Client: A phenylalanine, with isoleucines nearby, marks the site on my target, an iron-sulfur protein.

The target: MMKKIVIHEEYCIGCRLCEIQCLVKHSSSGKIIKAFREEYPRPISRVHVEEEGYLSFALQCRHCEDATCIENCMTGAMHRDEKSGAVICDEEKCVGCWMCIMSCPFGVIQREKKERKIASKCDLCGNDGEPACVANCPNEALSYEEN

My starting minibinder: QKERIIRLIILLMRLIQNGDGKHPYLKKAMKRMFRRMMKKVENDLFEEAIIMTIMIMAKVVGKEEALRIFKEFFGDDDDDEEDFEDVFDYLFNN

Modelled complex:
Amino acid sequence: MMKKIVIHEEYCIGCRLCEIQCLVKHSSSGKIIKAFREEYPRPISRVHVEEEGYLSFALQCRHCEDATCIENCMTGAMHRDEKSGAVICDEEKCVGCWMCIMSCPFGVIQREKKERKIASKCDLCGNDGEPACVANCPNEALSYEEN
Amino acid sequence: QKERIIRLIILLMRLIQNGDGKHPYLKKAMKRMFRRMMKKVENDLFEEAIIMTIMIMAKVVGKEEALRIFKEFFGDDDDDEEDFEDVFDYLFNN
Repeated sequence: MMKKIVIHEEYCIGCRLCEIQCLVKHSSSGKIIKAFREEYPRPISRVHVEEEGYLSFALQCRHCEDATCIENCMTGAMHRDEKSGAVICDEEKCVGCWMCIMSCPFGVIQREKKERKIASKCDLCGNDGEPACVANCPNEALSYEEN
Repeated sequence: QKERIIRLIILLMRLIQNGDGKHPYLKKAMKRMFRRMMKKVENDLFEEAIIMTIMIMAKVVGKEEALRIFKEFFGDDDDDEEDFEDVFDYLFNN
């Protein structure tokens, strides 16, 4: 049974801890200070908090059943992981055409900042437990639930 | 340093409890937040504990006051303040 990240925007306080922990989870060092001071280019977060007045919420990949990023991927780099059900990018196959970025209805796919031109998006942290963003959300605005 | 971080976490809990309720459900989550922060301290994840505490505090009392409190607790060690500078700049100014 596939699990997904559920966003409860009414609980979000806009603290951006999900961003920092996502960034660190995908960093080489796994340490916040080292990622910011010693890693070049700096790792990027695959979740972003949007704010408007009192309202805030996390914006990240929804791992859509009808994933336009898969449909528009030239090489098959964008595919659904059979075990987790997550949509993931195979970096070995990605050629940096950016069709997935242009086609995503939520705008949550971005260019990796490394020298290789590859797409970057939430991957459910490899489906090896609770995603870092969920685990570190202080007010339960993010949860990891059965679908 | 562990002692300082625990005092900072306790300060945050008091600020949340006495706060004006701008963020619904935050008081309800206090036990979970405290438990998660203390677990990071117990596992020597001091950077994460400090950053988590300051960022939540900034939502309760504002970023200027949260940074003033950070400097009050850790500012007599210039290396600690400098190490966190880039992180807080990212989080508060981007």

Consultant: That minibinder is the current lead until substitutions in it do better. All structures and outcomes here are computed estimates, not measurements.

Client: In the first trial, p.Glu82Asp/p.Val87Ile would impair recognition. True?

Consultant: True, predicted recognition suffers. Asp82 keeps the backbone hydrogen bond to target Arg37, and the larger Ile87 reaches target Ile20 as well as Ile32 and Phe36. However, binder Glu47 loses its bond to the target's Ile33 backbone, possibly offsetting that packing.

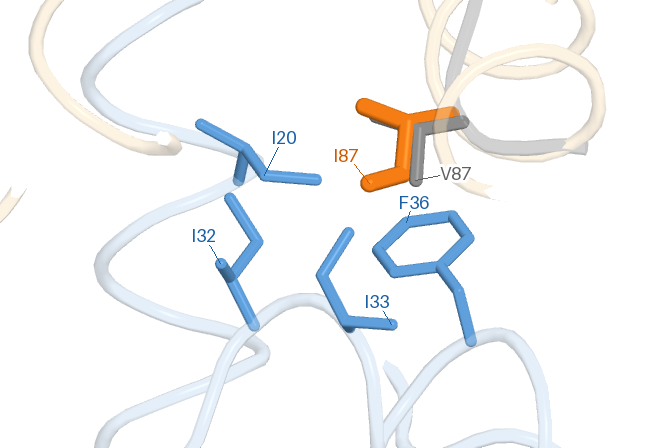
Binder p.Val87Ile beside target Ile20, Ile32 and Phe36, with the old side chain gray, the new orange and target residues blue. In every panel, a dashed line is a polar contact in that particular model; a bond that most other predictions lack is treated as absent in the text.

Client: Would it bind better or worse after p.Leu26Ile/p.Lys59Arg?

Consultant: Neither; predicted binding is similar, so the current lead stays. Position 26 gives up packing against target Asn139. Arg59 preserves lysine's salt bridge to target Glu51, while its hydrogen bond moves along the target backbone from Gly14 to Ile13.

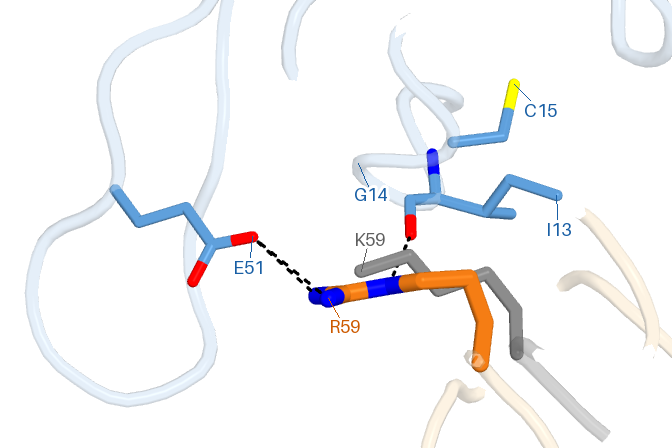
Binder p.Lys59Arg beside target Ile13, Gly14 and Glu51.

Client: What's the verdict on p.Arg36Tyr/p.Lys59Leu?

Consultant: Unfavourable, with weaker predicted binding. Position 36 only grazes the target either way. Leu59 still rests against the target's Ile13 to Cys15 loop, but cannot make lysine's salt bridge or hydrogen bond, a plausible cost.

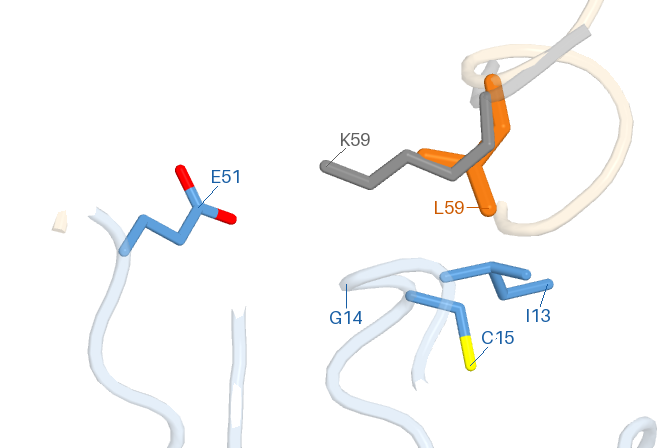
Binder p.Lys59Leu beside target Gly14, Cys15 and Glu51.

Client: I suppose p.Asp83Glu/p.Phe84Glu would impair recognition. True?

Consultant: True, as modelled. Position 83 loses its salt bridge to target Arg37, although binder Asp86 picks one up. Glu84 hardly reaches target Ile33, a greasy surface that probably suits the original phenylalanine better.

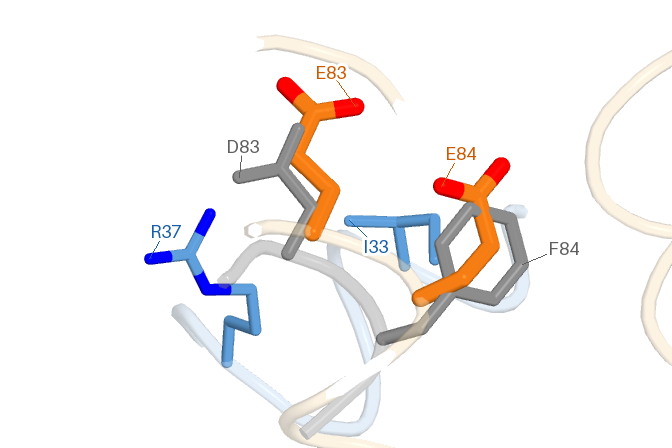
Binder p.Asp83Glu/p.Phe84Glu beside target Ile33 and Arg37.

Client: Better or worse after p.Ile56Leu/p.Phe84Trp?

Consultant: Neither; expected binding is similar, and the pair isn't kept. Leu56 holds target Pro138 but releases Leu17. Tryptophan covers target Ile33 as phenylalanine does, suggesting room for either aromatic.

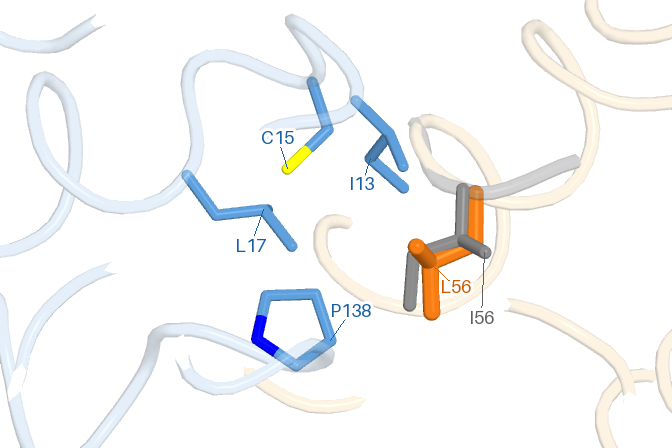
Binder p.Ile56Leu beside target Leu17 and Pro138.

Client: Your verdict on p.Glu48Thr/p.Lys59Met?

Consultant: Unfavourable: computed binding weakens. Thr48 keeps the hydrogen bond to target Gln21 but leaves Ile32. Uncharged Met59 retains only the packing against target Ile13, losing both of lysine's polar links.

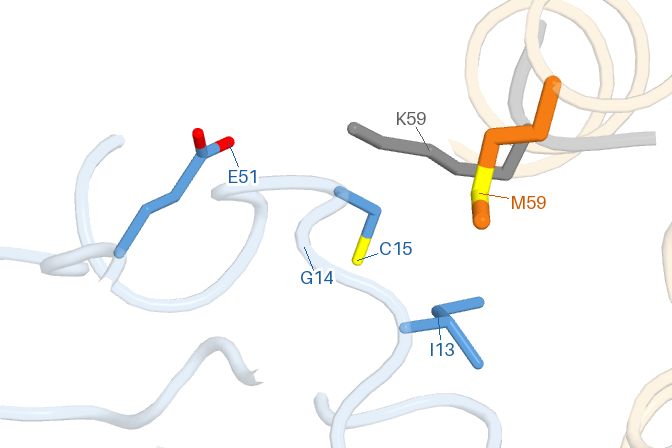
Binder p.Lys59Met beside target Ile13, Gly14 and Glu51.

Client: Is it true that p.Asp44Glu/p.Ile56Leu/p.Val87Ile would impair recognition?

Consultant: Yes, that's the prediction. Neither acid at 44 has a stable partner. Leu56 trades target Leu17 for Ile13, and Ile87 keeps target Phe36 but loses Ile32. Even conservative substitutions may disturb a hydrophobic fit.

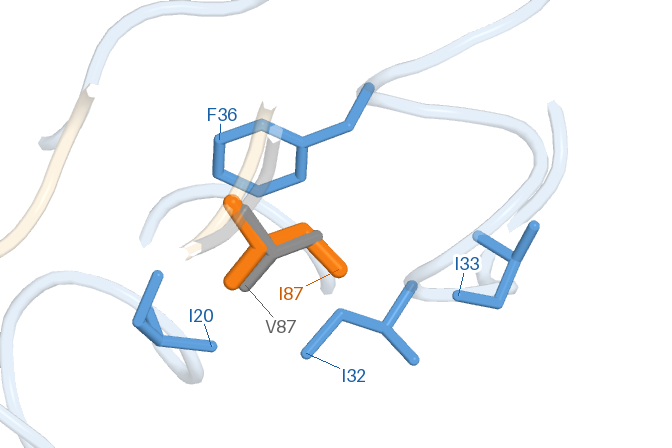
Binder p.Val87Ile beside target Ile32 and Phe36.

Client: Would binding be better or worse with p.Lys59Ser/p.Glu82Trp/p.Tyr90Trp?

Consultant: Worse in the model, and the binder shifts position. Short Ser59 loses the bridge to target Glu51, and Trp82 the backbone bond to target Arg37. Trp90 still meets target Phe36 but lacks tyrosine's bonds to Arg16 and Glu19. Any of these could contribute.

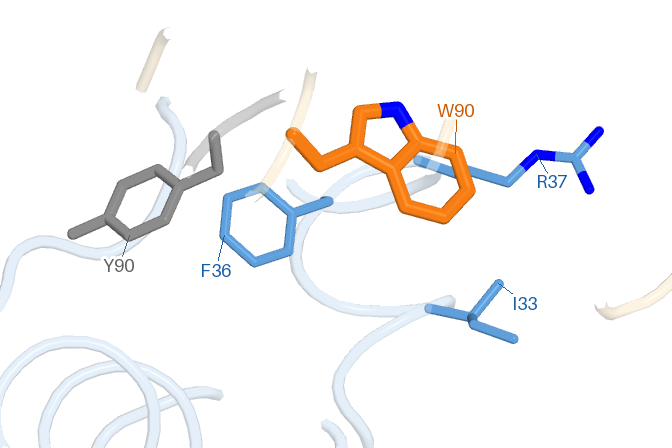
Binder p.Tyr90Trp beside target Phe36 and Arg37, with the old binder overlaid on the new pose.

Client: What's the verdict on p.Glu47Leu/p.Met52Tyr?

Consultant: Strongly unfavourable, with much weaker predicted binding. Leu47 touches target Ile33 but cannot hydrogen-bond to its backbone as glutamate does. Tyr52 keeps target Leu17 and adds Asn136 and Pro138, while binder Phe84 and Asp86 lose packing. Perhaps the rigid ring fits less well than flexible methionine.

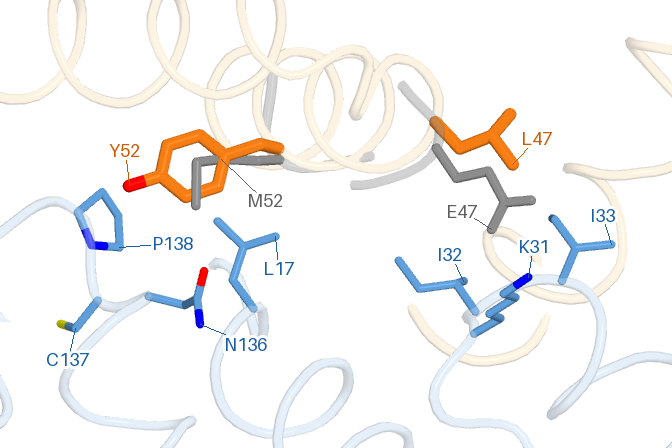
Binder p.Glu47Leu/p.Met52Tyr beside target Leu17, Ile33, Asn136 and Pro138.

Client: Recognition would suffer with p.Tyr25Gln/p.Arg32Lys. True?

Consultant: Not true; predicted recognition stays steady, and the current lead stands. Gln25 keeps target Tyr11 and adds Asn139. Lys32 loses arginine's packing against target Glu140 but, being positive too, preserves the salt bridge.

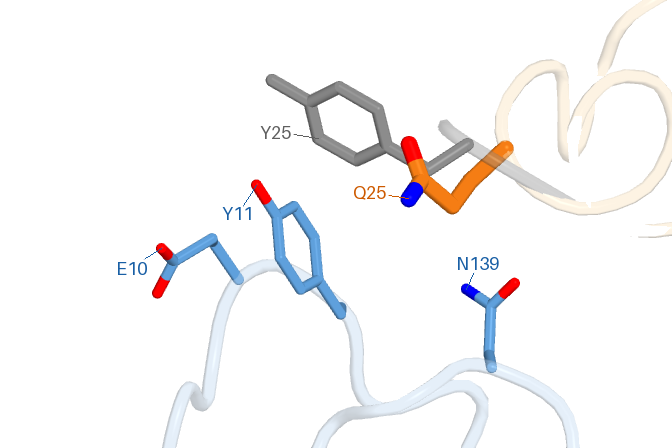
Binder p.Tyr25Gln beside target Tyr11 and Asn139.

Client: Better or worse after p.Arg32Glu/p.Met55Phe?

Consultant: Worse, by prediction. Reversing the charge at 32 removes the salt bridge to target Glu140. Phe55 touches target Cys15 but loses methionine's contact with Leu17, so both charge and shape may matter.

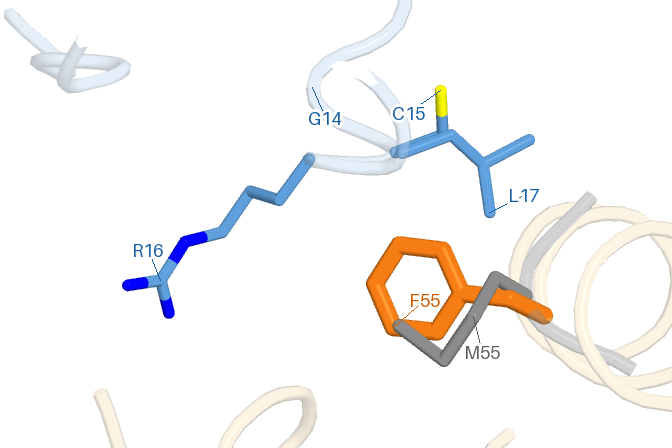
Binder p.Met55Phe beside target Cys15 and Leu17.

Client: And the verdict on p.Glu47Leu/p.Asp86Glu?

Consultant: Unfavourable: modelled binding weakens. Leu47 gains target Ile32 but again forfeits the bond to the Ile33 backbone. The longer Glu86 leaves target Phe36 for Arg37 and a salt bridge with Arg42, which apparently doesn't compensate.

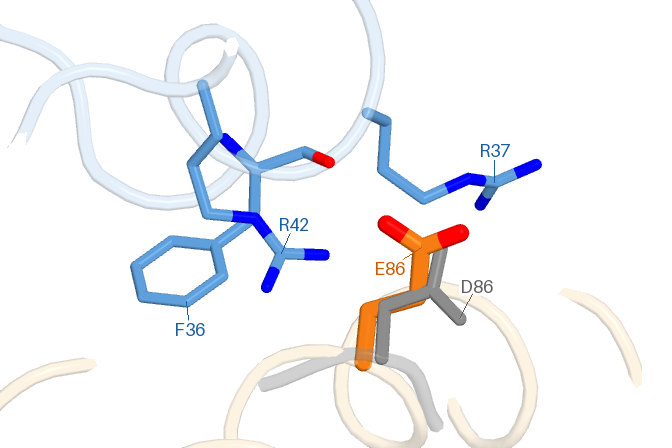
Binder p.Asp86Glu beside target Phe36, Arg37 and Arg42.

Client: Would p.Ile56Leu/p.Tyr90Phe/p.Asn94Arg impair recognition?

Consultant: Yes, it's expected to. Leu56 loses target Leu17. Phe90 keeps the ring packing but lacks the hydroxyl that bonds to target Glu19. Unlike asparagine, Arg94 bonds to the target's Val49 backbone, but it also presses against target Arg16, where like charges may repel.

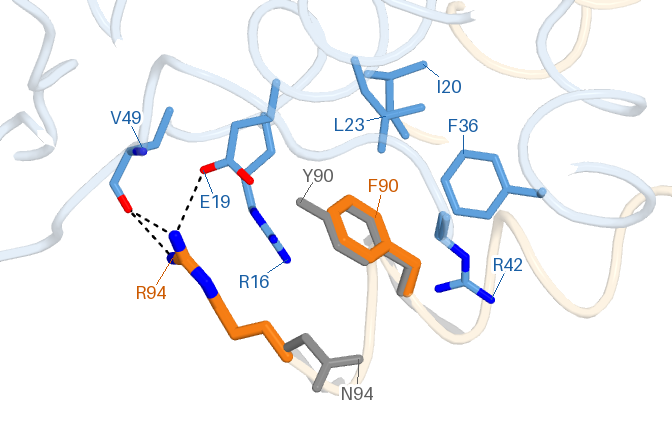
Binder p.Tyr90Phe/p.Asn94Arg beside target Arg16, Glu19, Phe36 and Val49.

Client: Would it bind better or worse after p.Lys28Arg/p.Glu48Ser?

Consultant: Better, by prediction, making this the current lead. Arg28 brushes target Asn139, where lysine has no lasting contact. Little Ser48 keeps the bond to target Gln21 and lies against Leu17 instead of Ile32. Binder Asn43 and Asp44 now reach target Lys31, although binder Lys40 and Glu47 lose hydrogen bonds. Neither substitution can be credited alone.

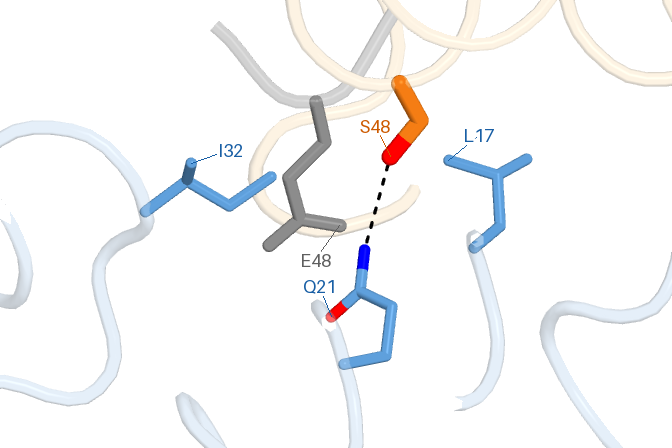
Binder p.Glu48Ser beside target Leu17, Gln21 and Ile32.

Client: From there, what's the verdict on p.Ala29Gly/p.Lys59Arg?

Consultant: Unfavourable, with weaker computed binding. Without alanine's methyl, position 29 loses packing against target Asn139. Arg59 keeps the bridge to target Glu51 and touches more of the Ile13 loop, yet binder Asn43 and Asp44 let go of target Lys31. A local gain may carry a cost elsewhere.

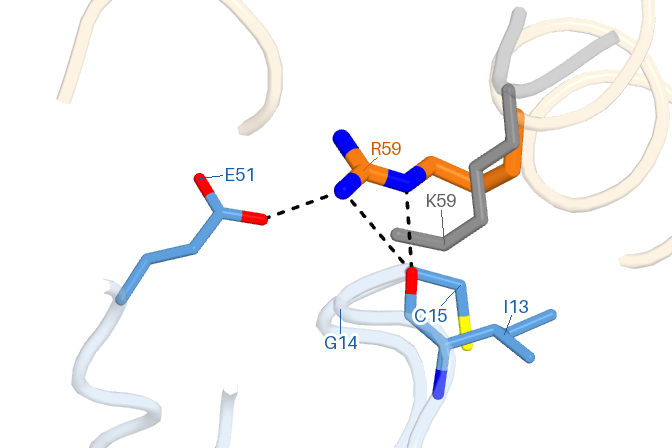
Binder p.Lys59Arg beside target Ile13 and Glu51, with the old binder overlaid on the new pose.

Client: Say p.Gly21Arg/p.Ala29Gly/p.Glu42Ser would impair recognition. True?

Consultant: Not true; predicted recognition improves, and all three join the current lead. Their own contacts don't explain it: position 21 stays unengaged, Gly29 loosens from target Asn139, and Ser42 drops faint contacts with target Ala135 and Asn136. The benefit may be indirect, since binder Asp44 now salt-bridges target Lys31, and binder Tyr25 gains target Glu10 and Asn139.

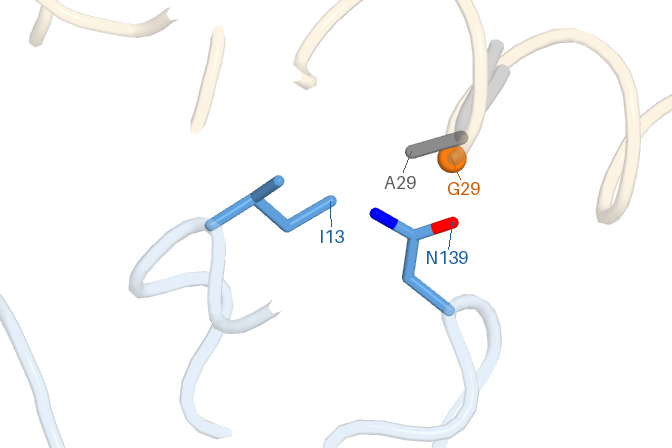
Binder p.Ala29Gly beside target Ile13 and Asn139.

Client: Better or worse after p.Asp44Glu/p.Lys59Arg?

Consultant: Far worse in the prediction, though both charges are conserved. Glu44 loses the salt bridge to target Lys31. Arg59 again adds contacts along the target's Ile13 loop, but binder Arg28 loses its hydrogen bonds to target Asn139. Side-chain length seems to matter alongside charge.

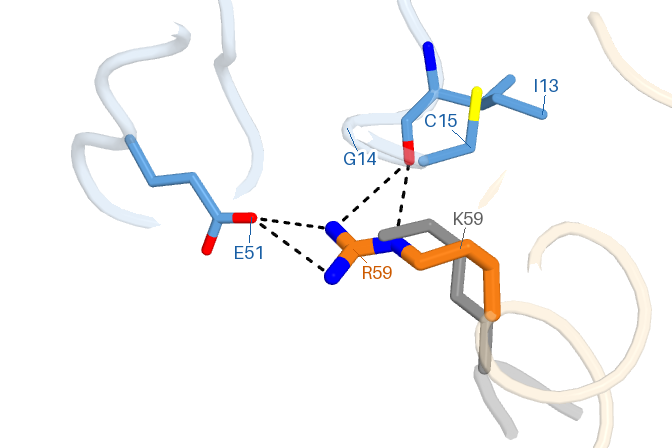
Binder p.Lys59Arg beside target Ile13, Cys15 and Glu51, with the old binder overlaid on the new pose.

Client: Which design is best overall?

Consultant: The one carrying p.Gly21Arg/p.Lys28Arg/p.Ala29Gly/p.Glu42Ser/p.Glu48Ser. It is predicted to bind far better than the start, with a confidently modelled interface.

Its sequence: QKERIIRLIILLMRLIQNGDRKHPYLKRGMKRMFRRMMKKVSNDLFESAIIMTIMIMAKVVGKEEALRIFKEFFGDDDDDEEDFEDVFDYLFNN

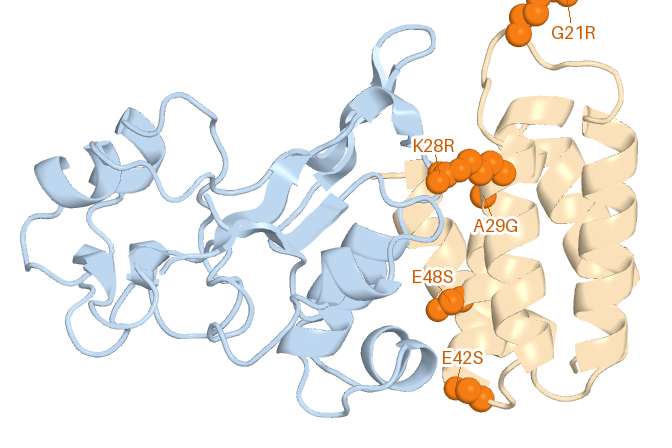
The final complex, with the target pale blue, the binder pale orange and side chains differing from the start as orange spheres.

Client: So what does this target want from a binder?

Consultant: The predictions favour a hydrophobic centre with well-placed polar partners around it, though every trial combines substitutions, so preferences at single positions are inferences. Binder Ile51, Met52, Met55 and Ile56 supply nonaromatic packing over target Ile13, Cys15, Leu17, Ile32 and Pro138. An aromatic at binder position 84, with Val87, Tyr90 and Leu91, covers target Ile20, Ile33 and Phe36.

Around that centre, they favour opposite charges: binder Lys59 for target Glu51, binder Arg28 and Arg32 for target Glu140, and binder Asp44 and Asp83 for target Lys31 and Arg37 respectively. Small, polar Ser48 on the binder suits target Gln21.

In the binder, they argue against uncharged residues at 59, acids at 32 or 84, rings at 52 or 55, leucine at 47, and replacing Tyr90. Even isoleucine at 87, glutamate at 44 and arginine at 59 appear in no improved design, so neither similar chemistry nor extra contacts ensure better predicted binding.